Scientist: The target is an outer membrane protein, or possibly one domain of it: MKKLFTILTLFISITAFSQDPFLQKSNLEAKKEAIKLTDRYNRELALSGDQILLFQQKVEEFLIRRQEIEAAGFTGKLKLDQLYKNQQEETADMQDILTHQQLQVYKQVKPEIQPLEIVKEKAKKDD

The starting design is a 79-residue minibinder: SDDLKFMLNQLLVYGKNAAKMVKRLAKGDKKIHKKVDKILKKIKKKVKKALKNGDNLEEVVEEVYDLVYELYELAEEQA

Backbone model:
Amino acid sequence: MKKLFTILTLFISITAFSQDPFLQKSNLEAKKEAIKLTDRYNRELALSGDQILLFQQKVEEFLIRRQEIEAAGFTGKLKLDQLYKNQQEETADMQDILTHQQLQVYKQVKPEIQPLEIVKEKAKKDD
Amino acid sequence: SDDLKFMLNQLLVYGKNAAKMVKRLAKGDKKIHKKVDKILKKIKKKVKKALKNGDNLEEVVEEVYDLVYELYELAEEQA
Repeated sequence: MKKLFTILTLFISITAFSQDPFLQKSNLEAKKEAIKLTDRYNRELALSGDQILLFQQKVEEFLIRRQEIEAAGFTGKLKLDQLYKNQQEETADMQDILTHQQLQVYKQVKPEIQPLEIVKEKAKKDD
Repeated sequence: SDDLKFMLNQLLVYGKNAAKMVKRLAKGDKKIHKKVDKILKKIKKKVKKALKNGDNLEEVVEEVYDLVYELYELAEEQA
């Protein structure tokens, strides 16, 4: 626990640096992906109409944070630490949107729906 | 405690996914497949024991996290 929280504390200052206007171009891609992810999660969570928009906006927010982590040039275990911290923070924020039962299902399905993508396989197969 | 048990279950899924990735990237390399199986077996045993006993969950989470990273490191080497 303390080591995991220490990791979280160390990286807060880096995210404040990411007010680069070139990242706004990627926000459209994050919004499109958030729509896809929300649809995929909804099959598991049965989100209400009010929850769908809030959930999608939260997913979009954390996709943008992931893009910032990837752009920051972290490598190795430090990159894994940042990506894992990001998904844990997203999960914590979902507590304000999801019911307790939905949150338990969300925690179960999240690693399959949004795996930690540290190593990117080449896109030759599918592009 | 319940949060730590959810973390262990999440790490188990990430470990299984990382193992599959290594095996895809190192197709036909029996040495790497055996190493992956050994690491994944350690992860499964540690998670199962910790979920049953409930003791030292924070320490087990850190240990399992490091093992999952070993799998990602192997995948990175094969890519």

Where do they meet?

Colleague: Binder helices 1 and 3 lie against two stretches of the target. One carries Lys77, Leu80, Asp81 and Tyr84 on a helix; the other runs from Lys107 past Pro111 into a loop bearing Pro115, Leu116 and Ile118. All structures and binding effects here come from computational prediction, not laboratory measurement.

Scientist: Binder Tyr69, in helix 3, rests against target Gly76, Lys77 and Leu80 and hydrogen-bonds to the Lys77 backbone. How would binding shift with Y69P?

Colleague: It is predicted to weaken sharply. No reliable bound arrangement emerges. Proline removes the ring and lacks a backbone NH, so it probably disturbs the helix too.

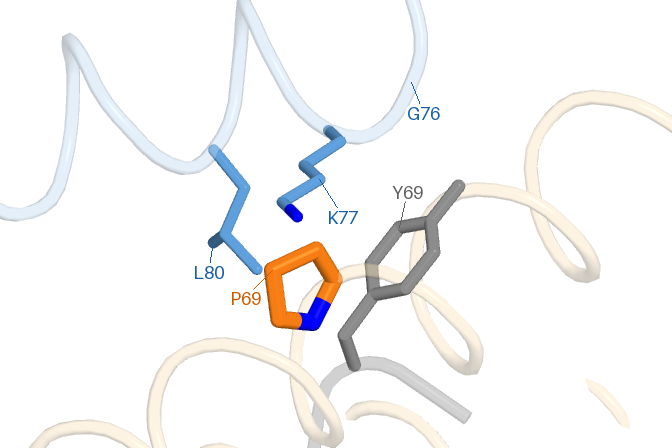
Y69P beside target Gly76, Lys77 and Leu80, with the old side chain gray, the new one orange and target residues blue. Throughout, dashed lines are the polar contacts of just the one model drawn; the description keeps to bonds found in a majority of the models.

Scientist: One turn along, binder Tyr72 touches target Leu80, Leu116 and Ile118, hydrogen-bonding to the Leu116 backbone. How do Y69A and Y72R together affect the bound state?

Colleague: The modelled complex is greatly destabilised, and the binder's placement becomes uncertain. Losing two rings while bringing charge to a hydrophobic patch is a plausible cause.

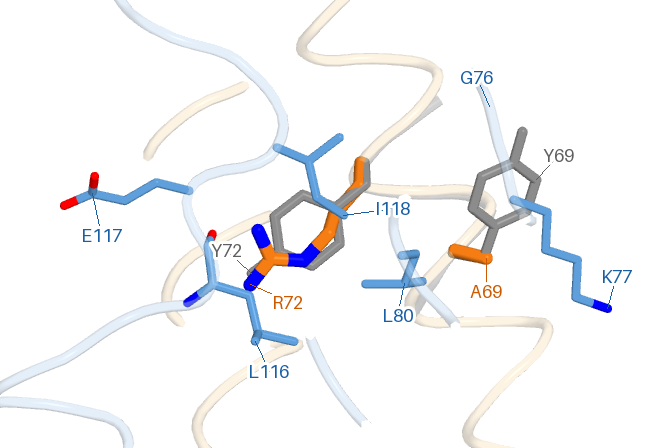
Y69A and Y72R, overlaid on the earlier pose, near target Lys77, Leu80, Leu116 and Ile118.

Scientist: Take V13T, E62V and Y72F. Binder Val13, in helix 1, contacts target Pro111 and Glu112; Glu62, in helix 3, grazes target Met1 and Lys3. Is this mutant stronger or weaker than the baseline, our best design so far?

Colleague: Neither; it is predicted to be about on par, so the starting design stays. Thr13 and Phe72 keep their predecessors' packing, and Val62 makes no lasting contact. The hydrogen bond from Tyr72 disappears, suggesting its hydroxyl is dispensable.

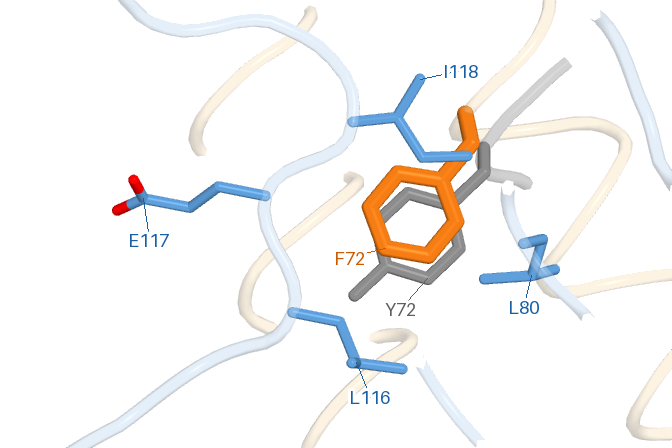
Y72F beside target Leu80, Leu116 and Ile118.

Scientist: Binder Met7 and Leu11, in helix 1, both touch target Tyr84, while Glu58 in helix 3 meets target Met1. Which word fits M7W, L11F and E58Q: stronger or weaker?

Colleague: Weaker, by a large predicted margin, with no dependable docking. Two bulkier side chains may crowd target Tyr84, though the swaps cannot be separated.

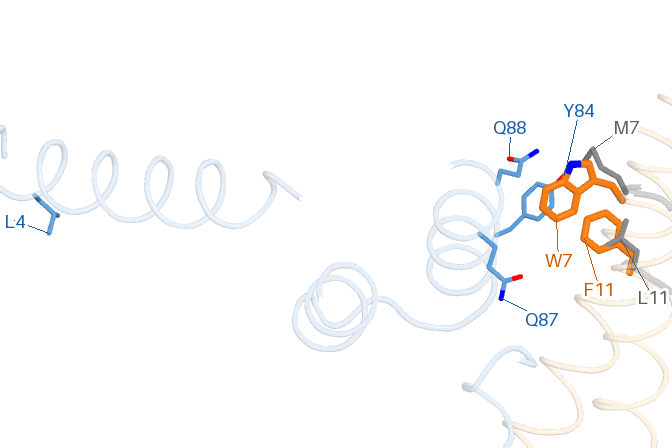
M7W and L11F near target Tyr84, Gln87 and Gln88.

Scientist: Binder Tyr14, in helix 1, sits among target Tyr84, Pro111, Pro115 and Leu116. Does Y14W improve binding?

Colleague: No, it makes predicted binding far worse and leaves the complex ill-defined. Tyrosine bridges both target stretches here, and the larger indole may not fit between them.

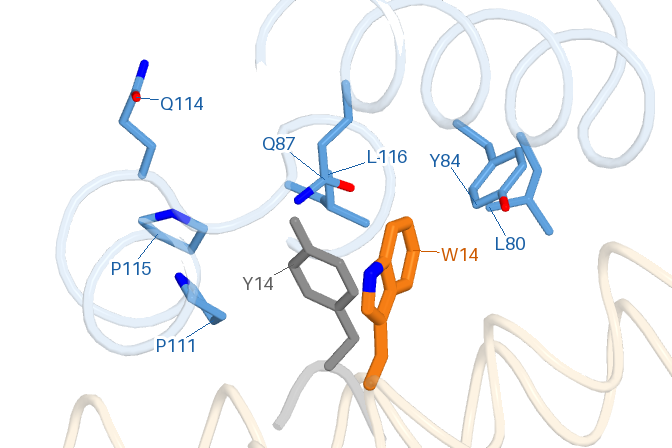
Y14W among target Tyr84, Pro111, Pro115 and Leu116.

Scientist: In binder helix 3, Val61 brushes target Leu4, and Glu62 target Met1 and Lys3. Binder Tyr65 lies against target Lys77, Leu80, Asp81 and Tyr84, hydrogen-bonding to Asp81's side chain and backbone. How would you categorise V61L, E62S and Y65P?

Colleague: Strongly affinity-reducing in the prediction, with no trustworthy placement. I suspect the proline, which removes a well-connected ring and strains the helix, but it is not isolated.

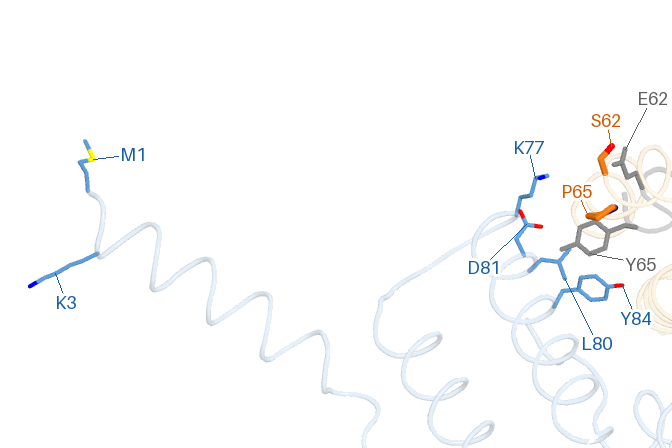
Y65P and E62S with target Met1, Lys3, Lys77, Leu80, Asp81 and Tyr84.

Scientist: Early in binder helix 1, Asp3 has no stable partner and Phe6 leans on target Lys107. How would binding shift with D3P and F6L?

Colleague: It is expected to weaken, though less drastically. The binding geometry is uncertain; leucine may cover the lysine less well, or proline may alter the start of the helix.

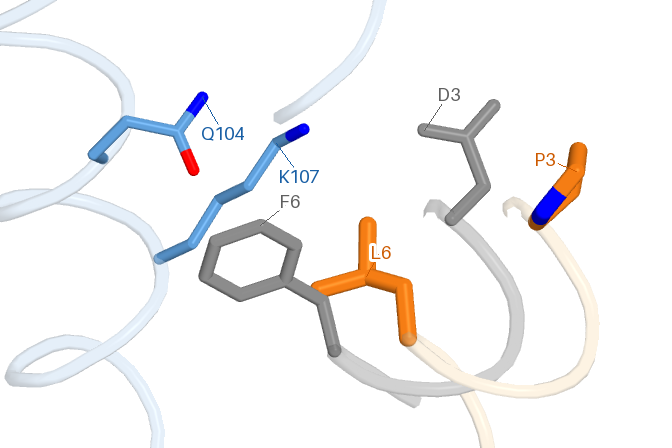
F6L and D3P near target Gln104 and Lys107.

Scientist: Binder Asp66, in helix 3, forms a salt bridge with target Lys77. What happens to the bound state if D66N joins Y14H at the bridging tyrosine and E62L at the fringe?

Colleague: It is heavily destabilised in the model, with no clear pose. Asparagine cannot keep the charge pair, and the smaller, more polar histidine may fill tyrosine's place poorly.

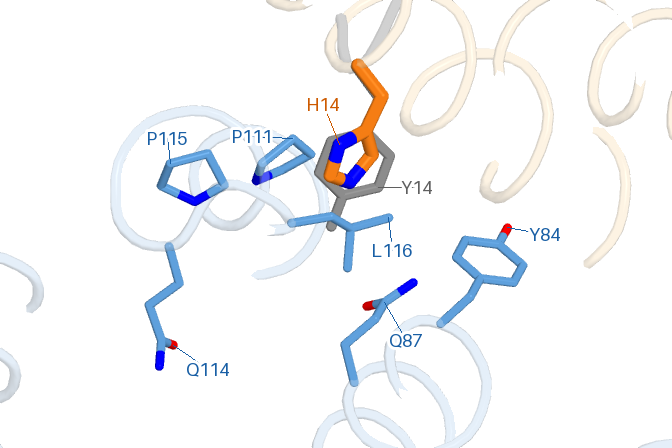
Y14H, overlaid on the earlier pose, among target Tyr84, Pro111, Pro115 and Leu116.

Scientist: Binder Leu11 touches target Tyr84, and Ala75, late in helix 3, just reaches target Val119. Is the L11M, A75I mutant stronger or weaker than the baseline?

Colleague: Much weaker, as computed, and it cannot be placed reliably. Both swaps stay hydrophobic, and the contacts do not explain so large a loss.

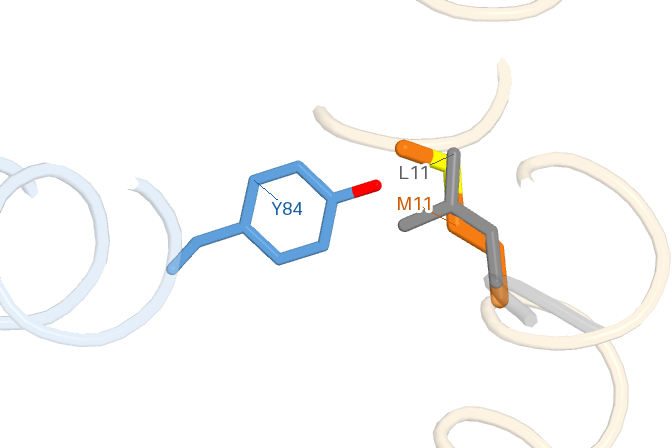
L11M beside target Tyr84.

Scientist: Y14L and Y65F change the binder tyrosines facing target Pro115 and Asp81, respectively. Stronger or weaker?

Colleague: Far weaker in the prediction, without a settled arrangement. Leucine gives up the bridging ring, and phenylalanine lacks a hydroxyl to offer Asp81. Either loss could matter.

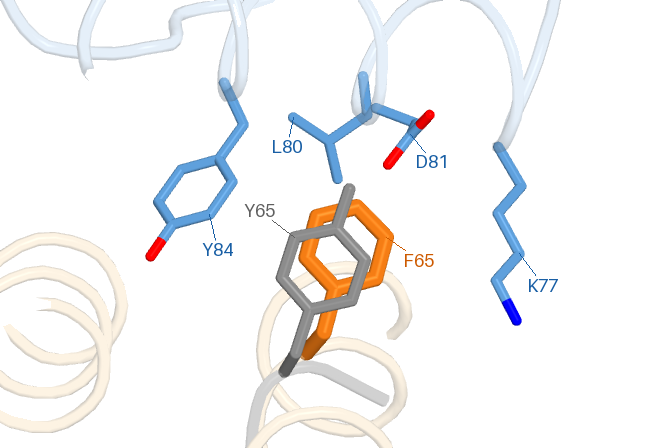
Y65F beside target Lys77, Leu80, Asp81 and Tyr84.

Scientist: Binder Met7 rests on target Tyr84, and binder Tyr72 on the hydrophobic patch. Does M7R with Y72F improve binding?

Colleague: Yes, predicted binding improves, and this mutant becomes the baseline. Arg7 only skims target Tyr84 and Gln88, while Phe72 retains target Leu80, Leu116 and Ile118. Arginine may suit an exposed edge, and phenylalanine a nonpolar patch, but neither swap is isolated and the contacts do not clearly explain the gain.

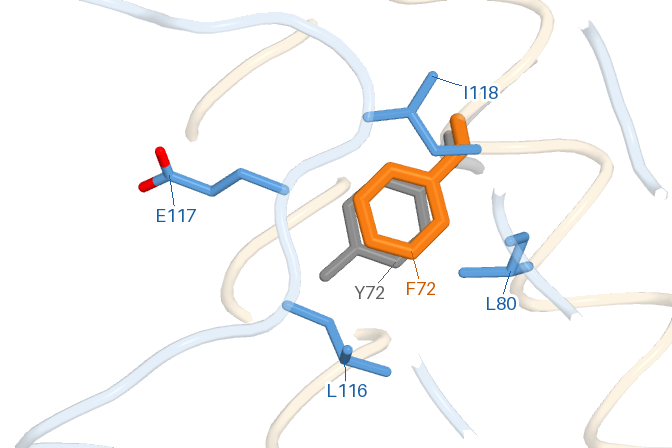
Y72F against target Leu80, Leu116 and Ile118.

Scientist: In this baseline's helix 1, Gln10 hydrogen-bonds to target Gln87, and Arg24 forms a salt bridge with target Glu121. How would you categorise Q10K with R24H?

Colleague: Severely affinity-reducing, by prediction, with no convincing docking. Both polar links may be lost, and lysine adds positive charge near the target's own lysines.

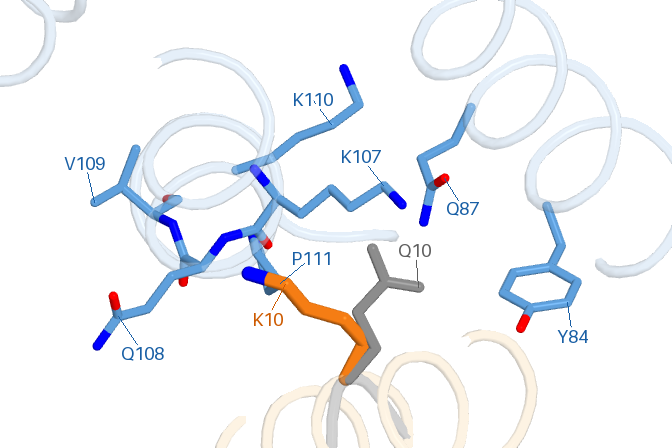
Q10K, overlaid on the earlier pose, near target Gln87, Lys107, Lys110 and Pro111.

Scientist: Also in helix 1, Phe6 now touches target Gln104 and Lys107, and binder Asn17 grazes target Pro111, Glu112 and Pro115. How would binding shift with F6H and N17F?

Colleague: It is predicted to weaken greatly, leaving the pose unresolved. Histidine offers less hydrophobic surface, and a phenyl ring may be too bulky at position 17.

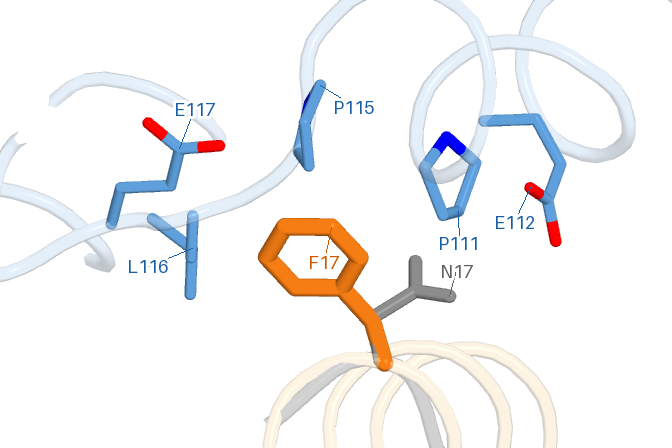
N17F, overlaid on the earlier pose, near target Pro111, Glu112 and Pro115.

Scientist: Binder Arg7 skims target Tyr84 and Gln88; Glu76, near the end of helix 3, contacts target Ile118 and Val119. How do R7Y and E76K affect the bound state?

Colleague: It is greatly destabilised in the model, and no new contacts can be trusted. A ring at position 7 may crowd Tyr84, or the charge reversal may repel nearby target lysines.

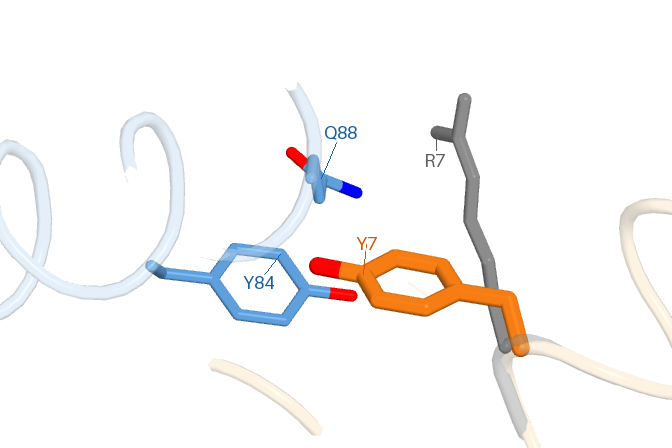
R7Y, overlaid on the earlier pose, beside target Tyr84 and Gln88.

Scientist: Consider F6W, M21E and Y69A. Binder Phe6 meets target Gln104 and Lys107, Met21 in helix 1 meets target Glu121, and Tyr69 covers target Gly76, Lys77 and Leu80. Stronger or weaker than the baseline?

Colleague: Stronger, as predicted, and all three swaps carry forward. Trp6 lightly touches target Gln108, Glu21 brushes target Val119, and Ala69 keeps target Lys77. Binder Leu25 gains target Val119, while binder Glu73 and Glu76 reach target Gly76, the latter hydrogen-bonding to its backbone. Binder Asp66 loses its salt bridge, and Glu76 leaves Val119.

Alanine may let helix 3 settle differently. Evidently the ring at 69 is dispensable here, which casts suspicion on the earlier proline and on Y72R.

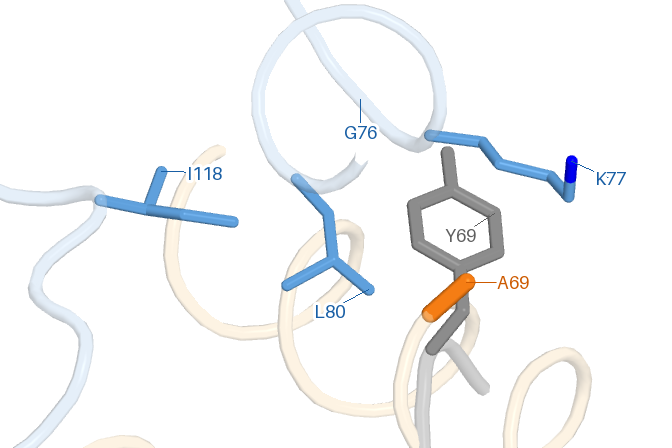
Y69A beside target Gly76, Lys77 and Leu80.

Scientist: Binder Phe72 now contacts target Leu80 and Ile118, and Glu76 touches target Thr75 besides bonding to Gly76. Which word fits F72K with E76M: stronger or weaker?

Colleague: Weaker, by a wide computed margin, with no credible placement. Like arginine before it, lysine probably suits the hydrophobic patch poorly. Methionine also gives up glutamate's polar end.

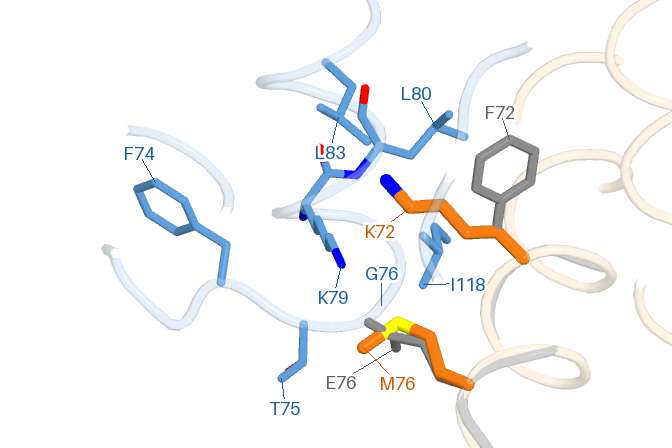
F72K and E76M, overlaid on the earlier pose, near target Thr75, Gly76, Leu80 and Ile118.

Scientist: Binder Tyr14 keeps its neighbours and now hydrogen-bonds to target Gln87, while Glu76 still holds target Gly76. Does Y14K with E76Y improve binding?

Colleague: No, predicted binding is far worse, and the arrangement is uncertain. A flexible, charged lysine is probably a poor substitute for the bridging ring, although replacing Glu76 could contribute.

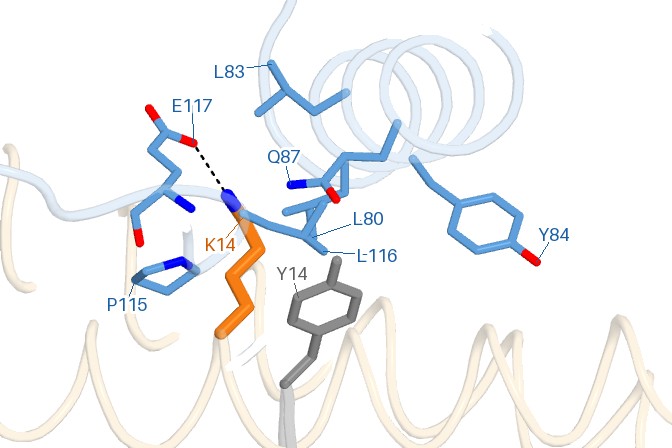
Y14K among target Tyr84, Gln87, Pro115 and Leu116.

Scientist: Binder Ala18, one turn beyond Tyr14, has no consistent target contact. Is A18F affinity-enhancing, affinity-reducing or neutral?

Colleague: Affinity-enhancing in the prediction, and it joins the baseline. Phe18 reaches target Leu80, Leu116 and Ile118, probably filling vacant space over the hydrophobic patch. Binder Trp6 also gains target Gln88 and Thr91, and binder Glu21 gains target Ile118, while Leu25 loses target Val119. As a lone swap, A18F earns the credit.

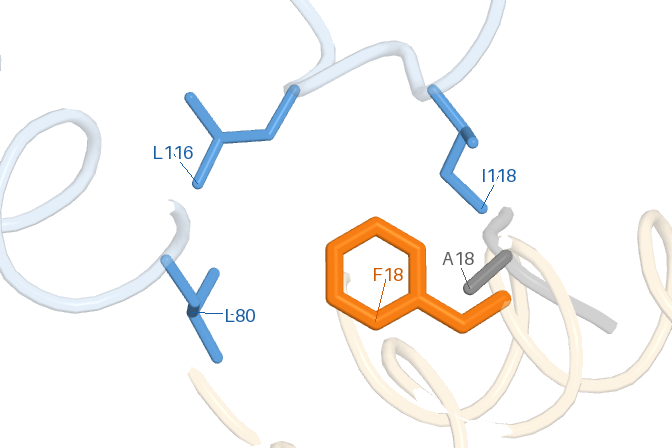
A18F beside target Leu80, Leu116 and Ile118.

Scientist: Binder Gln10 now hydrogen-bonds to target Gln87 and Gln88 and touches Pro111; Leu25, further along helix 1, has no steady partner. How would binding shift with Q10E and L25F?

Colleague: It is predicted to strengthen, and both swaps are kept. Glu10 hydrogen-bonds to target Tyr84 and rests against it and Pro111; Phe25 covers target Ile118 and Lys120. Binder Arg7 also bonds to Tyr84. These gains presumably outweigh binder Trp6 leaving target Gln88 and Thr91, Glu76 leaving target Ile118, and Glu21 meeting the like-charged target Glu117.

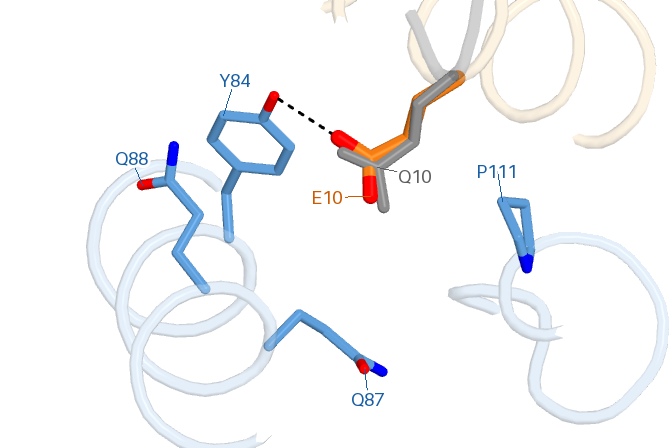
Q10E near target Tyr84, Gln87, Gln88 and Pro111.

Scientist: Which design is best overall?

Colleague: That one, with a confidently modelled interface and far better predicted binding than the start. It carries F6W, M7R, Q10E, A18F, M21E, L25F, Y69A and Y72F: SDDLKWRLNELLVYGKNFAKEVKRFAKGDKKIHKKVDKILKKIKKKVKKALKNGDNLEEVVEEVYDLVAELFELAEEQA

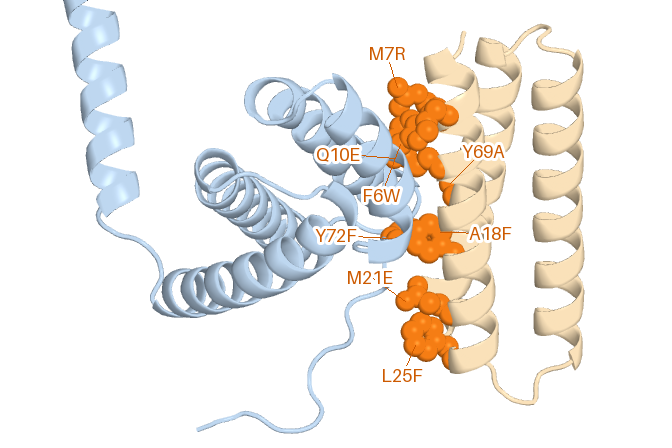
The final complex, with the target pale blue, the binder pale orange and side chains that differ from the start as orange spheres.

Scientist: So what does this target want from a binder?

Colleague: The predictions favor hydrophobic rings over target Leu80, Leu116 and Ile118, supplied by binder Phe18, Phe72 and Phe25, with the cleanest evidence for Phe18. They favor keeping binder Tyr14 between target Tyr84 and the prolines, Leu11 against Tyr84, and Tyr65 bonded to target Asp81. Around that core, polar side chains fit: binder Arg7 and Glu10 bond to target Tyr84, and binder Glu76 to target Gly76 and Lys79. Position 69 can be small.

They disfavor proline within helix 3 and tryptophan at 14. Judging only from combined swaps, they also argue against other replacements of Tyr14 or Tyr65, positive charge at 72, large rings at 7, and giving up Glu76.